Substitutions in a nanobody against a Bacillus phage tail assembly chaperone

The target is a phage tail assembly chaperone from Bacillus, or possibly one domain of it: MAVIKIDLERPVQQFELGGKVFEVGYDDESLKKYEKVYLKMKNAYEKYEKLGLSATEKQMQESENKMRDLVTELIELYFGKGSFEHVYEASGKSILNVQKVATFVIKTLNEKGAADLKDKANHYLKK

The starting binder is a 123-residue nanobody: EVQLLESGGGEVQPGGSLRLSCAASGFTIGIDFMSWYRQAPGKQREWVSVISRSGSTGYAESVKGRFTISRDNAKNTLYLQMSSLRAEDTAVYYCAKLIEFNPFLNDEDSAYWGQGTLVTVKP

Co-folded model of the target and the binder:
Amino acid sequence: MAVIKIDLERPVQQFELGGKVFEVGYDDESLKKYEKVYLKMKNAYEKYEKLGLSATEKQMQESENKMRDLVTELIELYFGKGSFEHVYEASGKSILNVQKVATFVIKTLNEKGAADLKDKANHYLKK
Amino acid sequence: EVQLLESGGGEVQPGGSLRLSCAASGFTIGIDFMSWYRQAPGKQREWVSVISRSGSTGYAESVKGRFTISRDNAKNTLYLQMSSLRAEDTAVYYCAKLIEFNPFLNDEDSAYWGQGTLVTVKP
């Protein structure tokens, strides 16, 4: 009786930043953890966008602190506990650049699903 | 072709409830991020709620605790259960399929949109 070997690649994507290589998993459990942080960030971003001229200095600072904490949480969820310091240094000590790193990871993980979406896009377009 | 058709809007008194539906075709809703947005007269479209592929949900602070997003994968339909409605909830509500979910970006250019359903909360 023949045995058929099924050999699947591990669901990880490698990134290099500041001379270090990081593995970012996209297994089901990892994706769920990322998505929870994404939803917290979406809510925080919407609150920040709605701050008007009547916002106090304290309100603005609290919103900025919350966004910073969530970006830190996401970076460490991607690149591992304790990784924020390396990413921050490699980004030129700029939280805005750290956000760009997070955005790049988001886009890259979305693109890994894009091969499946390519087949669906051909279906949608009909020719 | 991706199509989204909202229904269930109407007039309701303050404190009332409505359930919005969004029938999807051309894709399977359980494999994408799906969202509700709304646009009040003279205002920009604003995010209301999102449901992730894994079933995790998020809500704008203005609706948290009053609105519930859900989906029925067998019917390929997204829902928004609205309770304790207020005058400020008056808006056209839109169903959206997100092409890319990014918490730092506005979704307008990265989503497919329905035509909307009007919810009016009378004074």

All structures and changes in binding described here are computed, not measured. Numbering is sequential along each chain and follows no antibody scheme.

The starting design sits against target helices. In CDR2, Ser52 and Ser54 hydrogen-bond to target Glu35, Arg53 forms a salt bridge with it, and Ser54 also rests on target Lys32. Phe33 of CDR1 lies against the same glutamate. In CDR3, Phe101 meets target Tyr38 and Lys42, Asp107 pairs with that lysine, and Pro103 and Phe104 cover a largely nonpolar patch around target Met41. Framework Trp47 lies across target Lys42, Asn43 and Glu46. Each step modifies the parent, meaning the best design so far.

Step 1. The Asn102→Phe + Glu108→Asp variant is predicted to bind far less tightly than the parent. Binder Asn102 only grazes target Thr103, and Glu108 has no lasting contact. The variant cannot be placed reliably, so crowding by the new ring is only a possible explanation.

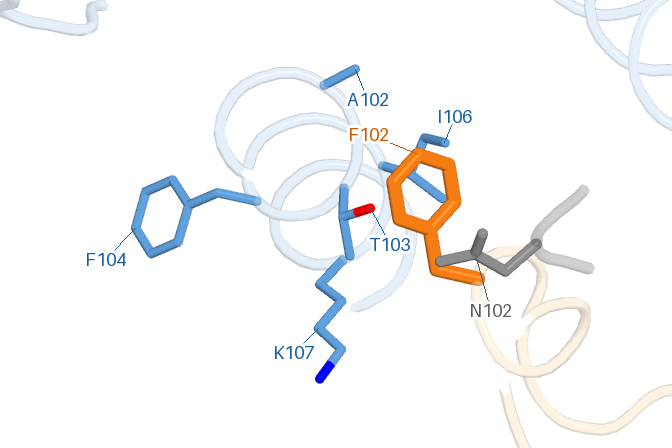
Asn102→Phe overlaid on the parent's pose near target Thr103 and Ile106, with the old side chain gray, the new one orange and target residues blue. In every panel, a dashed line is a polar contact in that particular model; only those that persist from model to model count as bonds in the text.

Step 2. Gly26→Val + Ser54→Thr appears detrimental to predicted binding. Gly26 holds no steady contact, whereas Ser54 fits against target Lys32 and Glu35. Threonine keeps the hydroxyl but adds a methyl that may not fit, although there is no dependable structure to check.

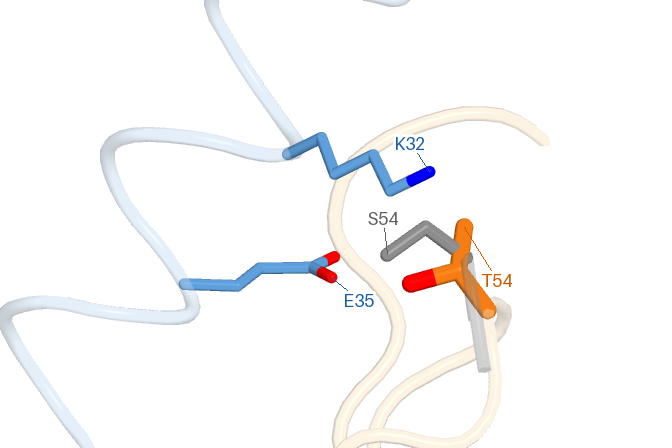
Ser54→Thr beside target Lys32 and Glu35.

Step 3. For Ser52→Thr + Arg53→Glu, the computed verdict is little change in binding, and the parent stays. Thr52 keeps the hydrogen bond to target Glu35 and reaches target Leu39. Glu53 trades the salt bridge for a backbone hydrogen bond and puts like charges close together. Added packing, including binder Phe33 against target Tyr38, may offset that repulsion.

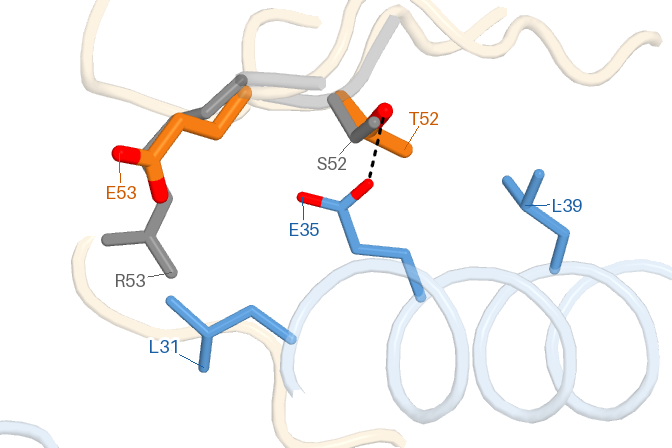
Ser52→Thr + Arg53→Glu with target Leu31, Glu35 and Leu39.

Step 4. By the model's reckoning, Ile31→Gln + Ser54→Lys makes a weaker binder than the parent. Ile31 has no stable contact here, and the variant's placement is uncertain. Lysine might pair with target Glu35, but it removes the serine hydroxyl and brings positive charge toward target Lys32.

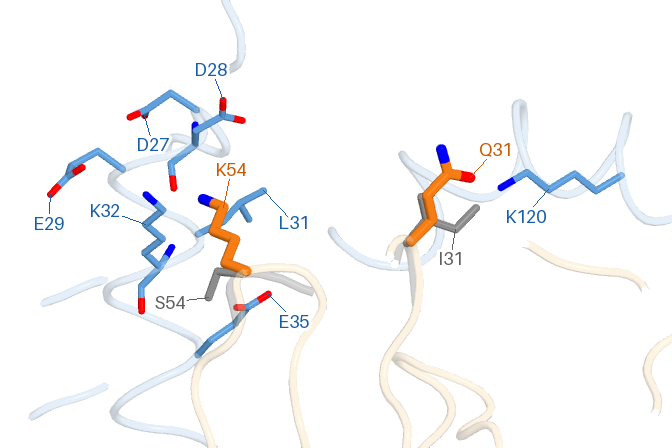
Ile31→Gln + Ser54→Lys overlaid on the parent's pose, with target Asp28, Lys32 and Glu35.

Step 5. Modeling suggests that Ser54→Trp + Phe104→Gln greatly loosens binding. No reliable pose emerges, but both substitutions are chemically drastic. One puts a bulky ring at a small polar contact, and the other puts an amide where phenylalanine covers target Met41, Val71 and Ala102.

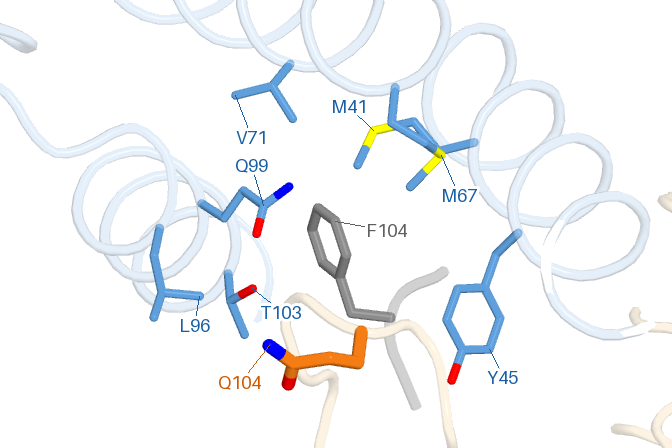
Phe104→Gln among target Met41, Val71 and Gln99.

Step 6. The Glu100→Gly + Phe104→Leu variant is expected to bind much less tightly than the parent. Glu100 only brushes target Lys107 and Asn110, and the new contacts are uncertain. Leucine is nonpolar but may be too small to replace the ring, while glycine may make CDR3 too flexible.

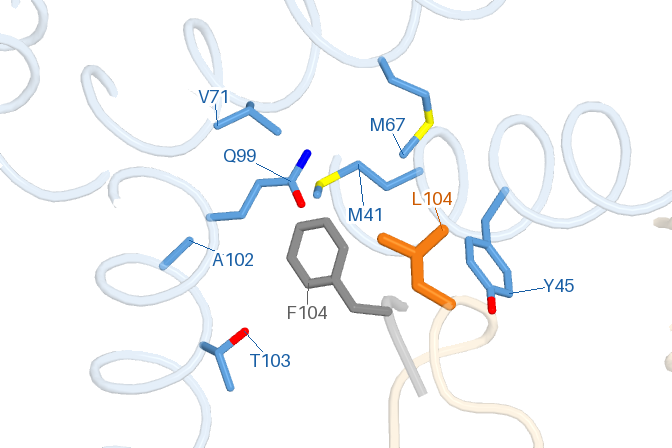
Phe104→Leu overlaid on the parent's pose near target Met41, Val71 and Ala102.

Step 7. Ile31→Gln + Asn102→Tyr appears harmful to modeled binding. Neither original residue makes much contact, and the variant has no trustworthy pose. An aromatic at binder position 102 again accompanies a loss, but so does Gln31, leaving the cause open.

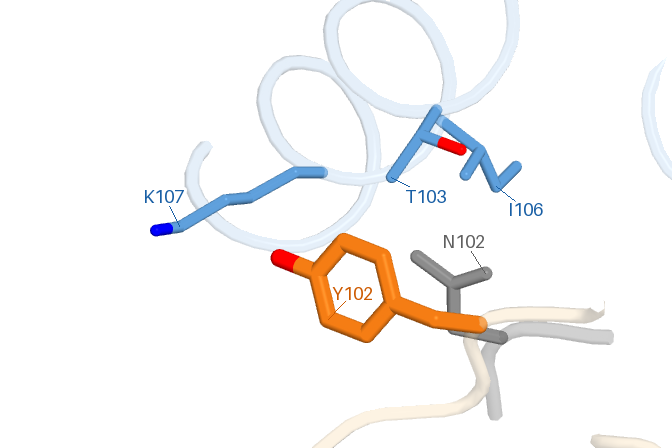
Asn102→Tyr near target Thr103, Ile106 and Lys107.

Step 8. The predicted verdict on Gly26→Arg + Phe101→Pro is improved binding, and this variant becomes the parent. Arg26 makes no steady contact, while Pro101 keeps target Tyr38 and gives up target Lys42. Elsewhere, binder Phe33, Arg53 and Phe104 gain contacts with target Tyr38, Asn110 and Leu74, respectively. Proline restricts the backbone and may settle CDR3 into a better fit, though its effect cannot be separated from that of Arg26.

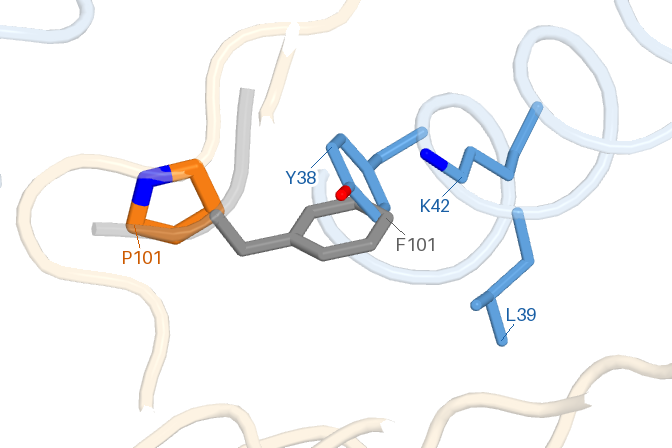
Phe101→Pro with target Tyr38, Leu39 and Lys42.

Step 9. The model rates Phe33→Leu + Phe104→Ala a far weaker binder than its parent. Phe33 lies against target Glu35 and Tyr38, and Phe104 fills the patch around target Met41 and Leu74. Removing both rings probably sacrifices buried surface, although the resulting arrangement is unresolved.

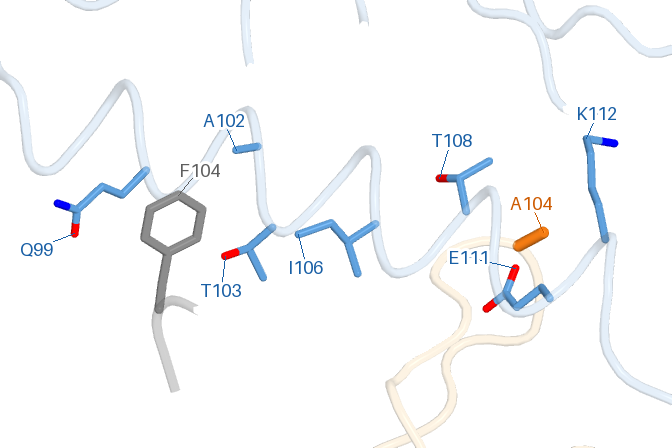
Phe104→Ala overlaid on the parent's pose near target Gln99, Ala102 and Ile106.

Step 10. Modeling indicates that Lys97→Asp + Ile99→His sharply loosens binding. Neither binder position steadily touches the target in the parent, and the variant finds no convincing pose, so contacts do not explain the loss. Reversing a charge at the base of CDR3 might disturb the loop.

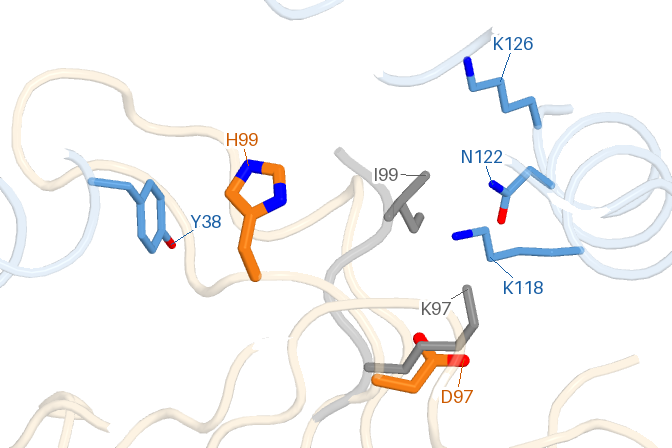
Lys97→Asp + Ile99→His overlaid on the parent's pose, with target Tyr38, Lys118 and Asn122.

Step 11. The Ser52→Thr + Ile99→Gln variant is predicted to bind more tightly and becomes the parent. Thr52 again keeps the hydrogen bond to target Glu35 while reaching target Leu39, now without the charge reversal of step 3. Its added methyl plausibly helps. Binder Gln99 has no persistent contact but could contribute indirectly.

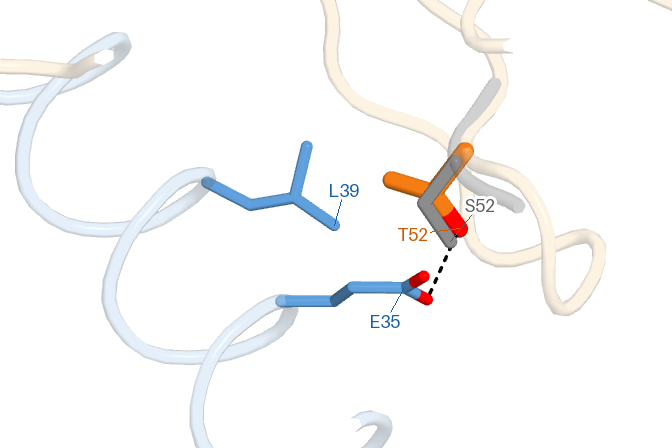
Ser52→Thr beside target Glu35 and Leu39.

Step 12. Val50→Ile + Thr52→Ser appears detrimental to computed binding. Ile50 presses against target Tyr38, Leu39 and Lys42, where valine hardly reaches, while Ser52 loses target Leu39. The loss fits a useful role for the threonine methyl, although isoleucine could also crowd the interface. New contacts alone do not guarantee a better design.

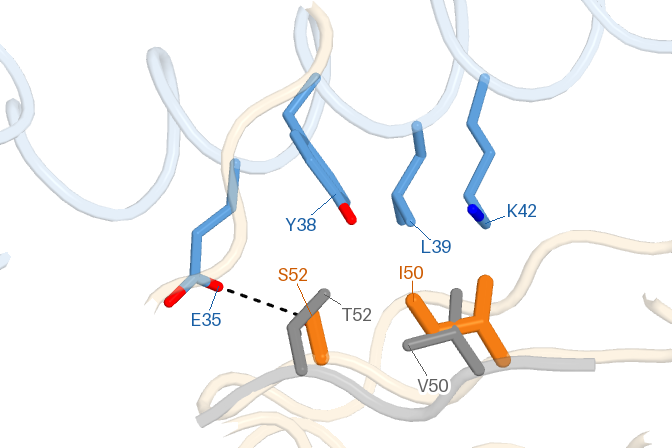
Val50→Ile + Thr52→Ser with target Glu35, Tyr38, Leu39 and Lys42.

Step 13. For Arg53→Gln + Ser54→Leu, the predicted verdict is much worse binding. Arg53 only skims the target in this parent, but Ser54 hydrogen-bonds to target Glu35, which a leucine side chain cannot do. The pose is uncertain, yet every replacement of Ser54 so far accompanies a loss.

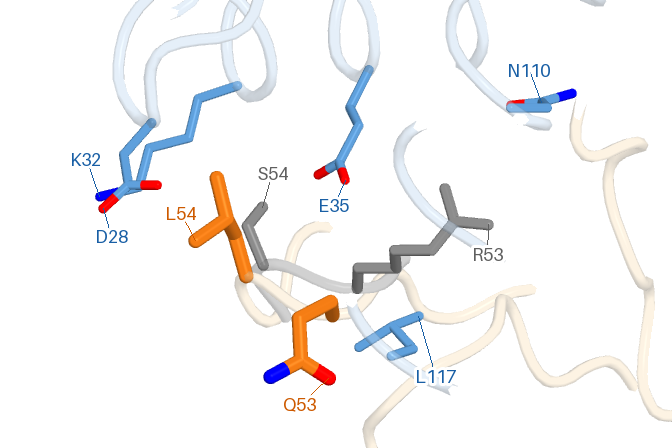
Arg53→Gln + Ser54→Leu overlaid on the parent's pose near target Lys32, Glu35 and Asn110.

Step 14. By the model's estimate, Phe33→Gly + Asp107→Pro gives a far weaker binder. Asp107 hydrogen-bonds to target Tyr38 and forms a salt bridge with target Lys42, and proline's side chain can do neither. Glycine also removes the ring resting on target Glu35 and Tyr38. Either loss could matter, and the variant cannot be positioned with confidence.

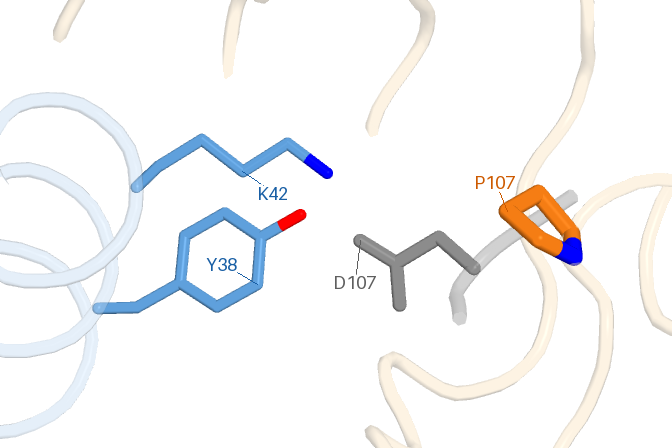
Asp107→Pro overlaid on the parent's pose beside target Tyr38 and Lys42.

Step 15. The modeled complex suggests that Ile31→Trp + Pro101→Tyr greatly loosens binding. Trp31 loses the contact that isoleucine now makes with target Leu117. Tyr101 keeps target Tyr38, reaches target Ile106 and hydrogen-bonds to target Asn110. These gains may be outweighed by the lost packing or by the loss of proline's rigidity.

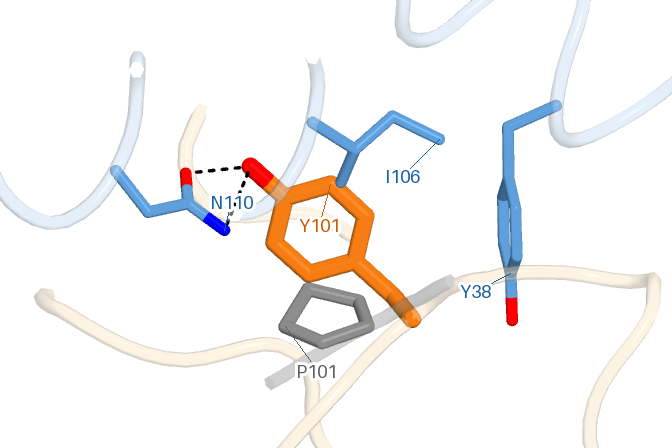
Pro101→Tyr with target Tyr38, Ile106 and Asn110.

Step 16. The Ser56→Leu + Tyr59→His variant is expected to bind more tightly and is carried forward. Where serine only grazes target Leu39, Leu56 lies along target Lys32, Glu35, Lys36 and Leu39. The carbon stems of charged residues can offer useful nonpolar surface. His59 turns a faint contact with target Asn43 into a backbone hydrogen bond. Either substitution may help, even though binder Ser54 no longer rests on target Lys32.

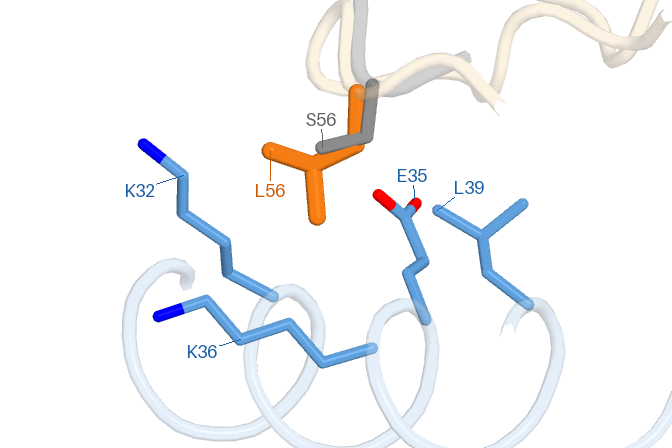
Ser56→Leu with target Lys32, Glu35, Lys36 and Leu39.

Step 17. Leu56→Phe + Gly58→Arg appears strongly detrimental to predicted binding. Both original residues lie by target Leu39, the glycine only just touching it. Without a credible pose the reasons are tentative: the ring may fit poorly, or arginine may add unwelcome bulk and charge beside a lysine-rich helix.

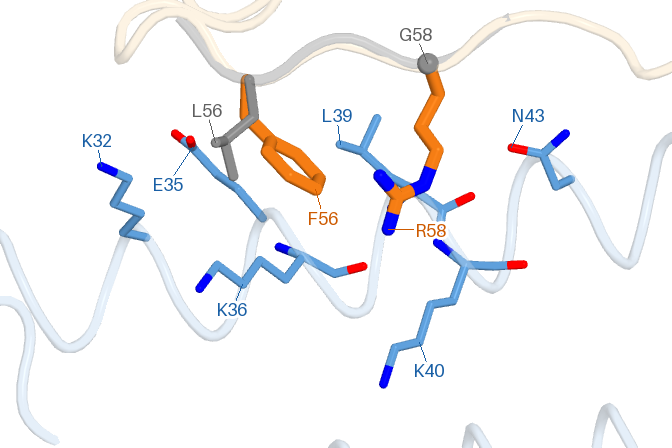
Leu56→Phe + Gly58→Arg overlaid on the parent's pose near target Lys36, Leu39 and Lys40.

Step 18. The computed verdict on Arg53→Tyr + Thr57→Phe is much worse binding. Tyr53 gains packing against target Leu31 and Asn110, while Phe57, like threonine, scarcely reaches target Leu39. The binder shifts, separating its Leu56 from that leucine and breaking the hydrogen bonds from its Tyr37 and His59 to target Lys42 and Asn43. The local gain seems to cost the wider fit.

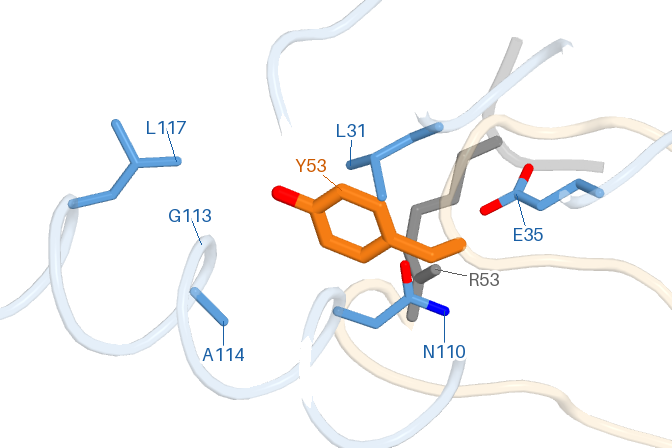
Arg53→Tyr with target Leu31, Glu35 and Asn110.

The best design comes from step 16 and is predicted to bind far better than the start. It carries Gly26→Arg + Ser52→Thr + Ser56→Leu + Tyr59→His + Ile99→Gln + Phe101→Pro, and its interface is modeled with confidence.

Its sequence is: EVQLLESGGGEVQPGGSLRLSCAASRFTIGIDFMSWYRQAPGKQREWVSVITRSGLTGHAESVKGRFTISRDNAKNTLYLQMSSLRAEDTAVYYCAKLQEPNPFLNDEDSAYWGQGTLVTVKP

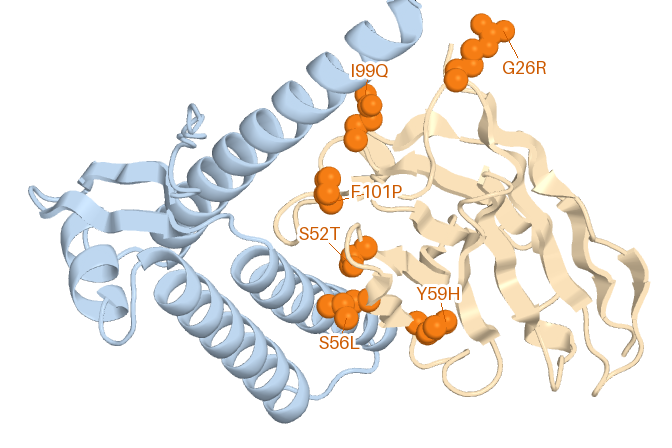
The final complex, with the target pale blue, the binder pale orange and side chains that differ from the start as orange spheres.

Against this target, the predictions favor small hydroxyl side chains at binder positions 52 and 54 to hold target Glu35, with Thr52 and an aliphatic Leu56 covering target Leu39, and His59 beside target Asn43. In CDR3 they favor a compact Pro101 against target Tyr38, Pro103 and an aromatic Phe104 on the patch around target Met41, and an acidic Asp107 facing target Lys42. Binder Phe33 and Trp47 supply further aromatic packing, though Trp47 is never varied.

The predictions disfavor variants that enlarge binder Ser54, remove the rings of Phe33 or Phe104, or add aromatic bulk at positions 31, 53, 56, 57, 101 or 102. Because the substitutions come in pairs, each of these preferences is an inference from contacts and outcomes taken together.